Substitutions in a minibinder against YhcF

The surface covered by this 84-residue minibinder ran from the target's N-terminal segment across a long loop and onto neighboring helices. The target was YhcF, a GntR-family DNA-binding transcriptional regulator from Micrococcales, possibly just one domain of it. Every structure and outcome here was predicted by a model, and none was checked by experiment.

Target sequence: MILSVTPEGGSPARQIHDQISGLITTGRLGRGERLPSVRQLAADLAVAPGTVAKAYRSLEADGLLVTRVGSGTRVSDEAAPVSSAVAQAARHLATAARDEGLSLEDALRVLRSTW

Starting binder: SRKIYFVRLRFPDDGSEVLAYIVLDGNKASLGILNSDPPNSREPKSASVTATEKSVTVTLDGKSVEISKEELDSPNYNFELKDQ

Backbone model:
Amino acid sequence: MILSVTPEGGSPARQIHDQISGLITTGRLGRGERLPSVRQLAADLAVAPGTVAKAYRSLEADGLLVTRVGSGTRVSDEAAPVSSAVAQAARHLATAARDEGLSLEDALRVLRSTW
Amino acid sequence: SRKIYFVRLRFPDDGSEVLAYIVLDGNKASLGILNSDPPNSREPKSASVTATEKSVTVTLDGKSVEISKEELDSPNYNFELKDQ
């Protein structure tokens, strides 16, 4: 599941922020790539536009997004995703954990134990 | 509720890619195209998505891929479009 707002996940703005940050960090959204407009994403997630605007401003403050007049909101050219090796390893772990029925929390616990 | 899936769709003819997102709400689906300036990206002239109980089918410029809902929930986000 890549982007979804749930009641259990904390504030909607925080959920959107964390999930988009993850997409950028794993390279699913690359440098210079467009994000949906605030209005379009709010409609698509069925949340208030102010909620998305807050998340986007927080991502801009983190240096992950930039907004330019006429070109909208894009992933910052300064974003530094993890290497393809790390991203691939994360995908392999997620696949193996899901195949065994592990929760996300269990998978995180396993990863912590090997650090 | 609604889920948004970011996908990369690769064309078989020239290997160009489209970044898109699928909005899924039960069996209703819509598609957003996010194309930008990255190398080897493509601006499709037509785009559509349909959904069933088990899958979604994305069609860009007459080329399609059927993606099961199980695959959408998997970590894989790269899919190959095929000639129809």

1. The first mutant put leucine in place of the binder's Tyr21 and valine in place of its Leu34. Both old residues lay against the target's Pro36, and the tyrosine, on strand 2, also touched and hydrogen-bonded to the target's Asp44. Here the substitutions lowered predicted binding. No reliable complex emerged; leucine could not supply the hydrogen bond, but either change might have been responsible.

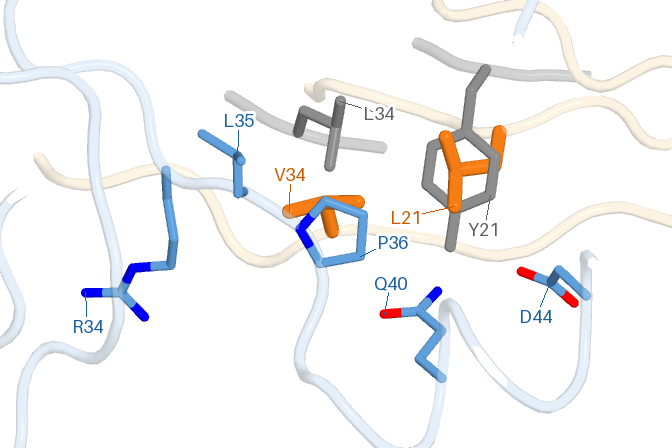
Leucine in place of Tyr21 and valine in place of Leu34 near the target's Pro36 and Asp44, with old side chains gray, new ones orange and target residues blue. In every panel, a dashed line is a polar contact in that particular model; the text goes by what most predictions agree on, which may be fewer bonds.

2. Isoleucine went in place of Tyr21 and alanine in place of Val23, two strand 2 residues that met the target's Asp44. With this pair, the binder was predicted to bind less avidly. Its placement was uncertain, and the smaller side chains may have left Asp44 poorly covered.

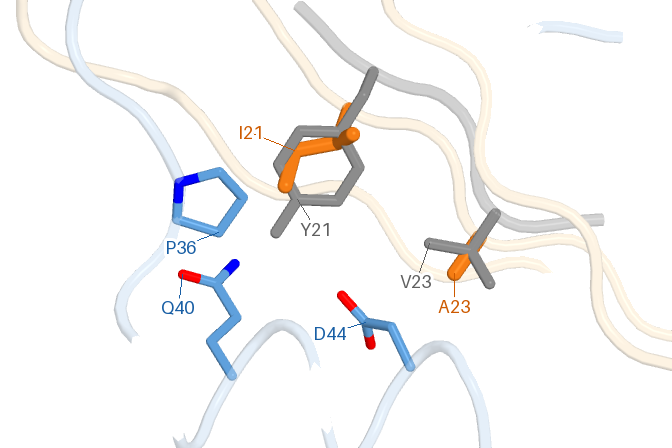
Isoleucine in place of Tyr21 and alanine in place of Val23, with the target's Pro36, Gln40 and Asp44.

3. On strand 1, arginine went in place of Tyr5, which rested on the target's Met1, and alanine in place of Arg8, which formed a salt bridge with the target's Glu33. In this mutant, predicted recognition was far poorer. The model found no dependable arrangement, and the loss of a ring could not be separated from the loss of a charge pair.

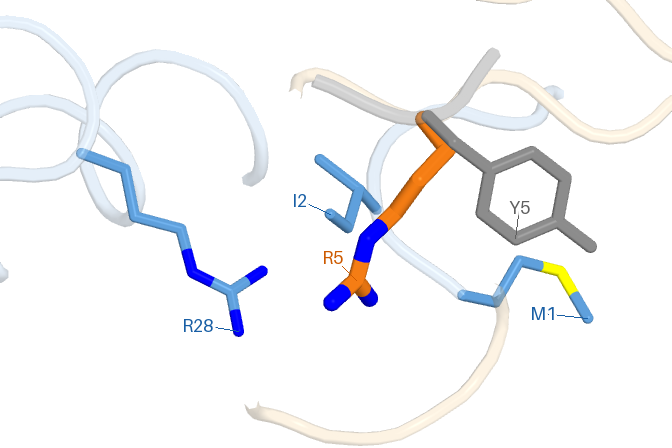
Arginine in place of Tyr5, laid onto the earlier design's pose, with the target's Met1, Ile2 and Arg28.

4. Leucine in place of Arg8 altered only the partner of the target's Glu33. After this substitution, the binder showed a predicted loss in affinity relative to the best design so far, still the starting one. Its position was unresolved, but a hydrocarbon side chain cannot pair with a carboxylate, so the salt bridge probably mattered.

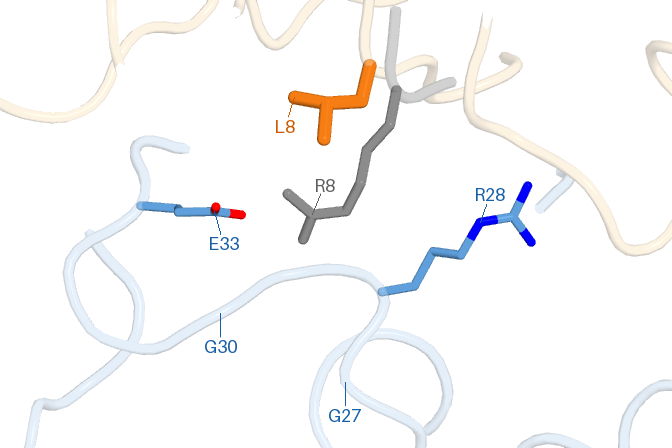
Leucine in place of Arg8, with the target's Gly27, Arg28 and Glu33.

5. Tryptophan went in place of Leu34, the binder loop residue touching the target's Pro36. The computed outcome was a loss of binding. No trustworthy contacts could be read, though the large indole may have been hard to fit where leucine had sat.

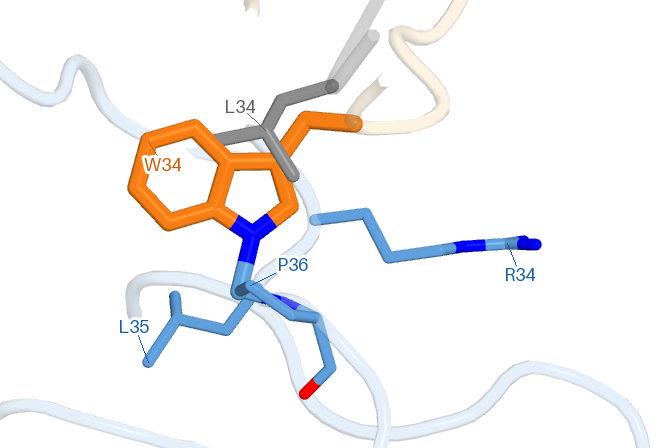
Tryptophan in place of Leu34, with the target's Arg34, Leu35 and Pro36.

6. Tyrosine went in place of Lys3, which lay along the target's Met1 from strand 1, and valine in place of Tyr21, the partner of the target's Pro36 and Asp44. Carrying both, the binder was expected to attach far less firmly. The complex was ill-defined. Another loss without Tyr21 suggested that its ring and hydroxyl were useful, although it was never changed alone.

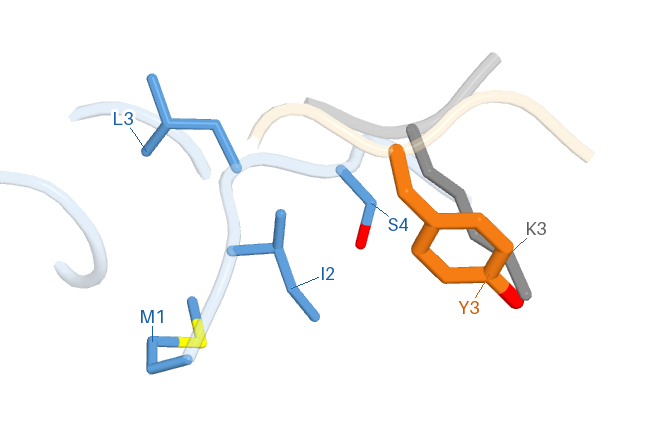
Tyrosine in place of Lys3, with the target's Met1, Ile2, Leu3 and Ser4.

7. Tryptophan went in place of both Leu34, beside the target's Pro36, and Asp37, a loop residue salt-bridged to the target's Arg74. Here the substitutions lowered modelled binding, and the binder had no convincing position. Trp34 alone had already brought a loss, so this said little about the salt bridge.

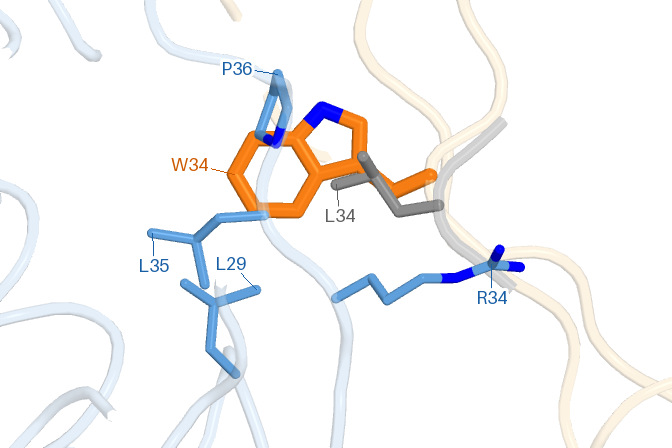
Tryptophan in place of Leu34, with the target's Leu29, Arg34 and Pro36.

8. In the binder's loops, serine went in place of Pro38, which had no lasting contact, and arginine in place of Pro75, which leaned on the target's Arg91. With these, the binder was predicted to bind about as before, and neither was kept. Ser38 stayed unengaged. Arg75 preserved the Arg91 contact but brought positive charge near the target's Arg28, perhaps cancelling any benefit.

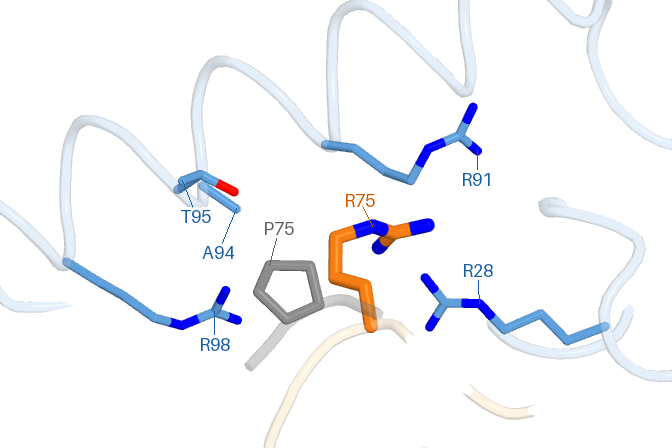
Arginine in place of Pro75, with the target's Arg28, Arg91 and Arg98.

9. This mutant had histidine in place of Arg8, lysine in place of Leu19, glutamate in place of Asp37 and valine in place of Pro75. The first two old residues contacted the target's Glu33, and the others its Arg74 and Arg91, respectively. Predicted recognition was poorer. With no credible complex, the cause was unclear, though histidine, short and mostly neutral, was a doubtful stand-in for arginine.

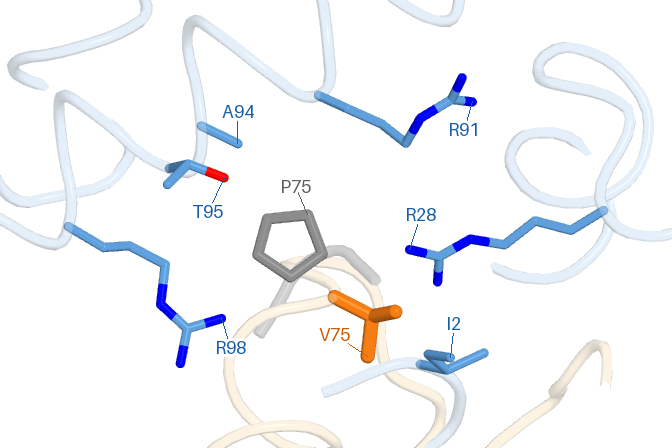
Valine in place of Pro75, laid onto the earlier design's pose, with the target's Arg28 and Arg91.

10. Glutamine went in place of Arg8, the partner of the target's Glu33, and asparagine in place of Val23, which sat against the target's Asp44. After these substitutions, the binder showed a large loss in predicted affinity and could not be placed reliably. Glutamine lacked the charge for a salt bridge, and since the loss exceeded that with Leu8 alone, the polar Asn23 may have contributed.

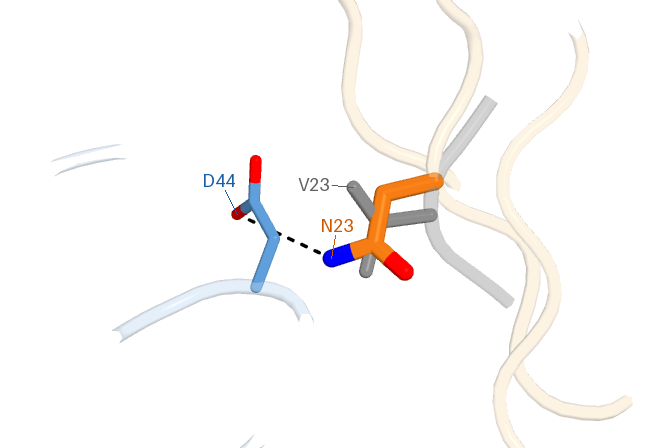
Asparagine in place of Val23, with the target's Asp44.

11. Valine went in place of Gly32, on strand 3 and without a regular contact, and serine in place of Tyr77, a loop residue lying against the target's Arg28. The outcome was a predicted gain in binding, making this the best design so far. Val32 reached the target's Gln40, Ser77 only grazed Arg28, and the binder's Phe6 lost contact with the target's Ile2. Valine may have filled a gap and steadied the strand, but neither substitution was tried alone.

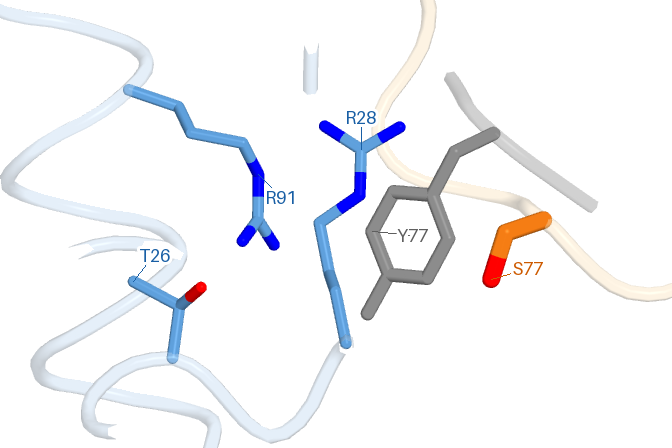
Serine in place of Tyr77, with the target's Thr26, Arg28 and Arg91.

12. On that new background, histidine went in place of Leu19, the strand 2 residue against the target's Glu33. Carrying it, the binder was expected to attach more firmly, and it became the best design so far. His19 kept the contact, while the binder's Arg8 gained a hydrogen bond to the backbone of the target's Gly27. A polar ring plausibly suited the edge of a salt bridge better than leucine had.

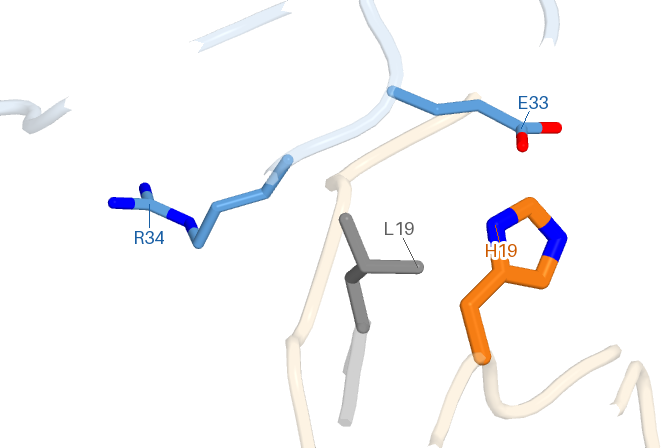
Histidine in place of Leu19, with the target's Glu33 and Arg34.

13. Four loop positions changed: methionine in place of Ser1, asparagine in place of Asp37, leucine in place of Pro38 and glycine in place of Pro75. Ser1 and Pro38 had no persistent contacts, Asp37 paired with the target's Arg74, and Pro75 touched the target's Arg91 and made a backbone hydrogen bond to its Arg28. Here the substitutions raised predicted binding, and all were carried forward. Leu38 settled against the target's Gly32 and Glu33, while Met1 and Asn37 only brushed its Val5 and Arg74, respectively. Gly75 kept the hydrogen bond but lost the Arg91 contact. The leucine's new packing may have helped, though no single substitution could be credited.

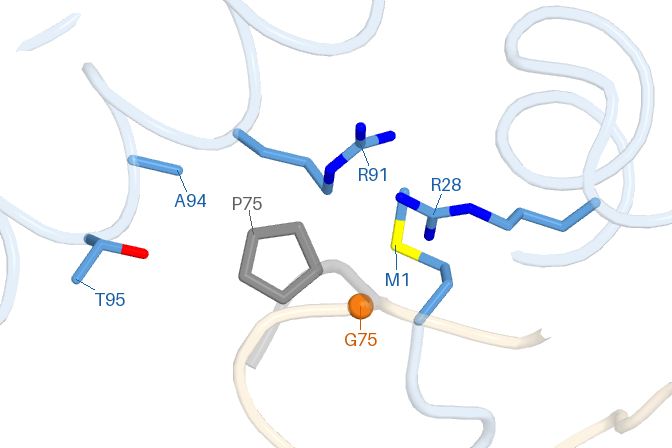
Glycine in place of Pro75, with the target's Arg28 and Arg91.

14. This mutant had threonine in place of Ile4, methionine in place of Leu34, alanine in place of Asn35 and methionine in place of Leu72. Ile4 paired backbone to backbone with the target's Leu3 and nestled against that residue, Asp44 and Leu45. Leu34 touched the target's Pro36, Asn35 made a backbone hydrogen bond to its Arg34, and Leu72 skimmed its Met1. With these substitutions, the binder was predicted to bind far less avidly. No dependable complex formed; a polar threonine between two target leucines was one suspect among four.

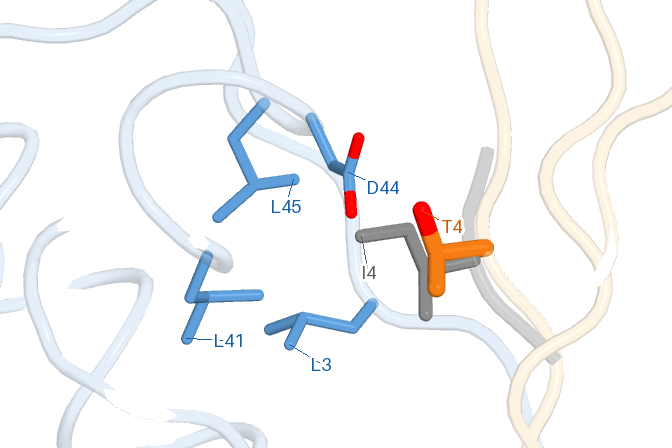
Threonine in place of Ile4, laid onto the earlier design's pose, with the target's Leu3, Asp44 and Leu45.

15. Lysine went in place of Ser74, on the binder's helix and in faint contact with the target's Arg91. In this mutant, predicted recognition was intact but no better, and the serine stayed. The lysine merely grazed the target's Arg98, suggesting a peripheral position.

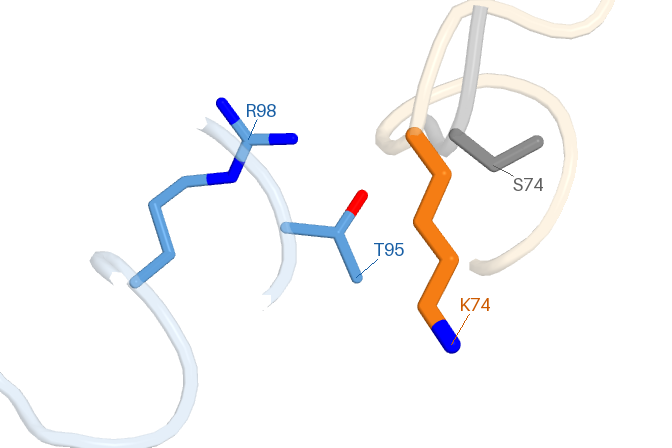
Lysine in place of Ser74, with the target's Thr95 and Arg98.

16. Glutamate went in place of Val32, isoleucine in place of Leu38, threonine in place of Leu72 and histidine in place of Asp73. Val32 by now only brushed the target's Gln40 and Asp44, Leu38 covered its Gly32 and Glu33, Leu72 skimmed its Met1 and Asp73 lay against its Ile2. After these substitutions, the binder showed a large predicted loss in affinity. Glu32 put negative charge beside Asp44, Ile38 disengaged, and the binder's Ser36 lost hydrogen bonds to the target's Arg34 and Arg74. Together these probably outweighed Thr72's backbone bond to Met1 and contact with Ile2, and His73's contact with the target's Arg98.

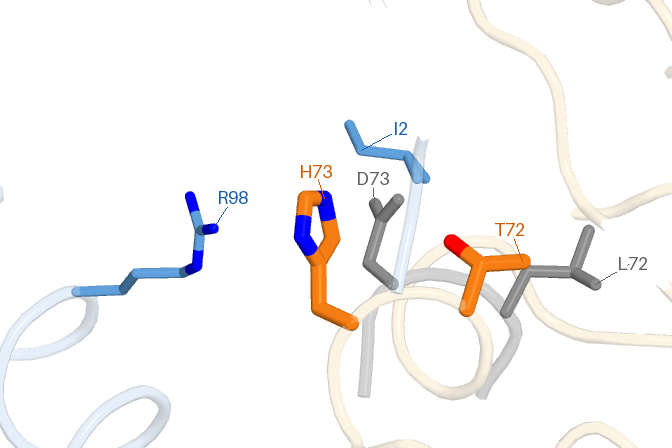
Histidine in place of Asp73 and threonine in place of Leu72, with the target's Ile2 and Arg98.

17. Alanine went in place of Leu72, the helix residue at the fringe of the target's Met1. The computed outcome was no real change in binding, and it was not adopted. Alanine made similarly faint contact, so the leucine had probably added little.

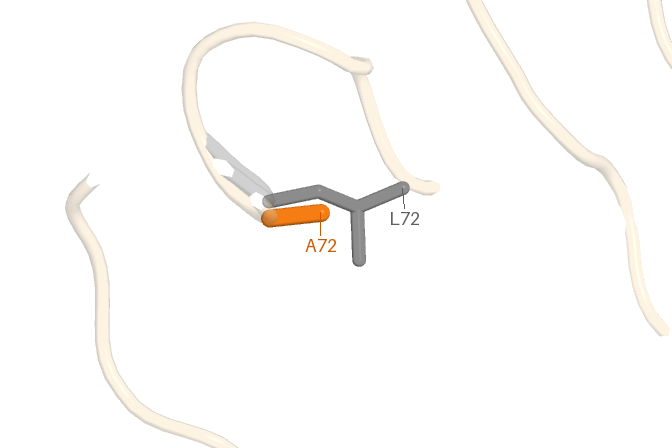
Alanine in place of Leu72, with no target residue near enough to be drawn.

The best design overall was mutant 13, carrying Met1, His19, Val32, Asn37, Leu38, Gly75 and Ser77. It had a confidently modelled interface and was predicted to bind far better than the starting design.

Final binder: MRKIYFVRLRFPDDGSEVHAYIVLDGNKASLVILNSNLPNSREPKSASVTATEKSVTVTLDGKSVEISKEELDSGNSNFELKDQ

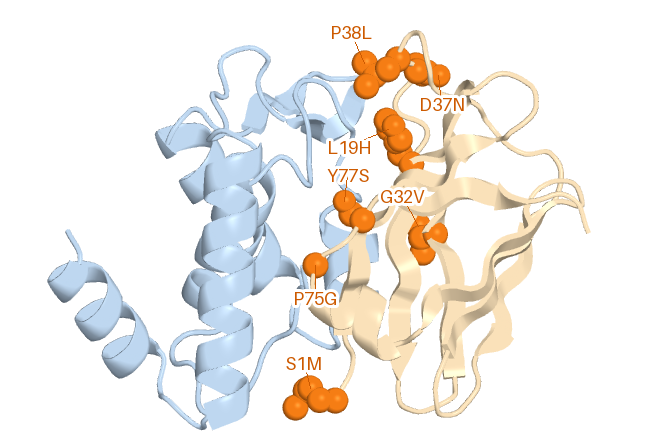
The whole final complex, with the target pale blue, the binder pale orange and side chains that differ from the start as orange spheres.

The predictions favored an interface carried by the binder's first two strands. Hydrophobic Ile4 paired with the target's Leu3 and reached Leu45, while Phe6, never varied, covered the target's Leu23, Leu29 and Pro36. The target's Glu33 was best served by arginine at binder position 8 and histidine at 19. Around its Pro36 and Asp44, the favored set was tyrosine at 21, valine at 23 and leucine at 34. Nonpolar Val32 and Leu38 accompanied gains, although only in combinations. Positions 72 and 74 tolerated the single changes tried, and the salt bridge to the target's Arg74 appeared dispensable. The predictions argued against removing Arg8 or putting tryptophan at 34 and, less directly, against an aliphatic residue at 21, a polar one at 4 or negative charge at 32.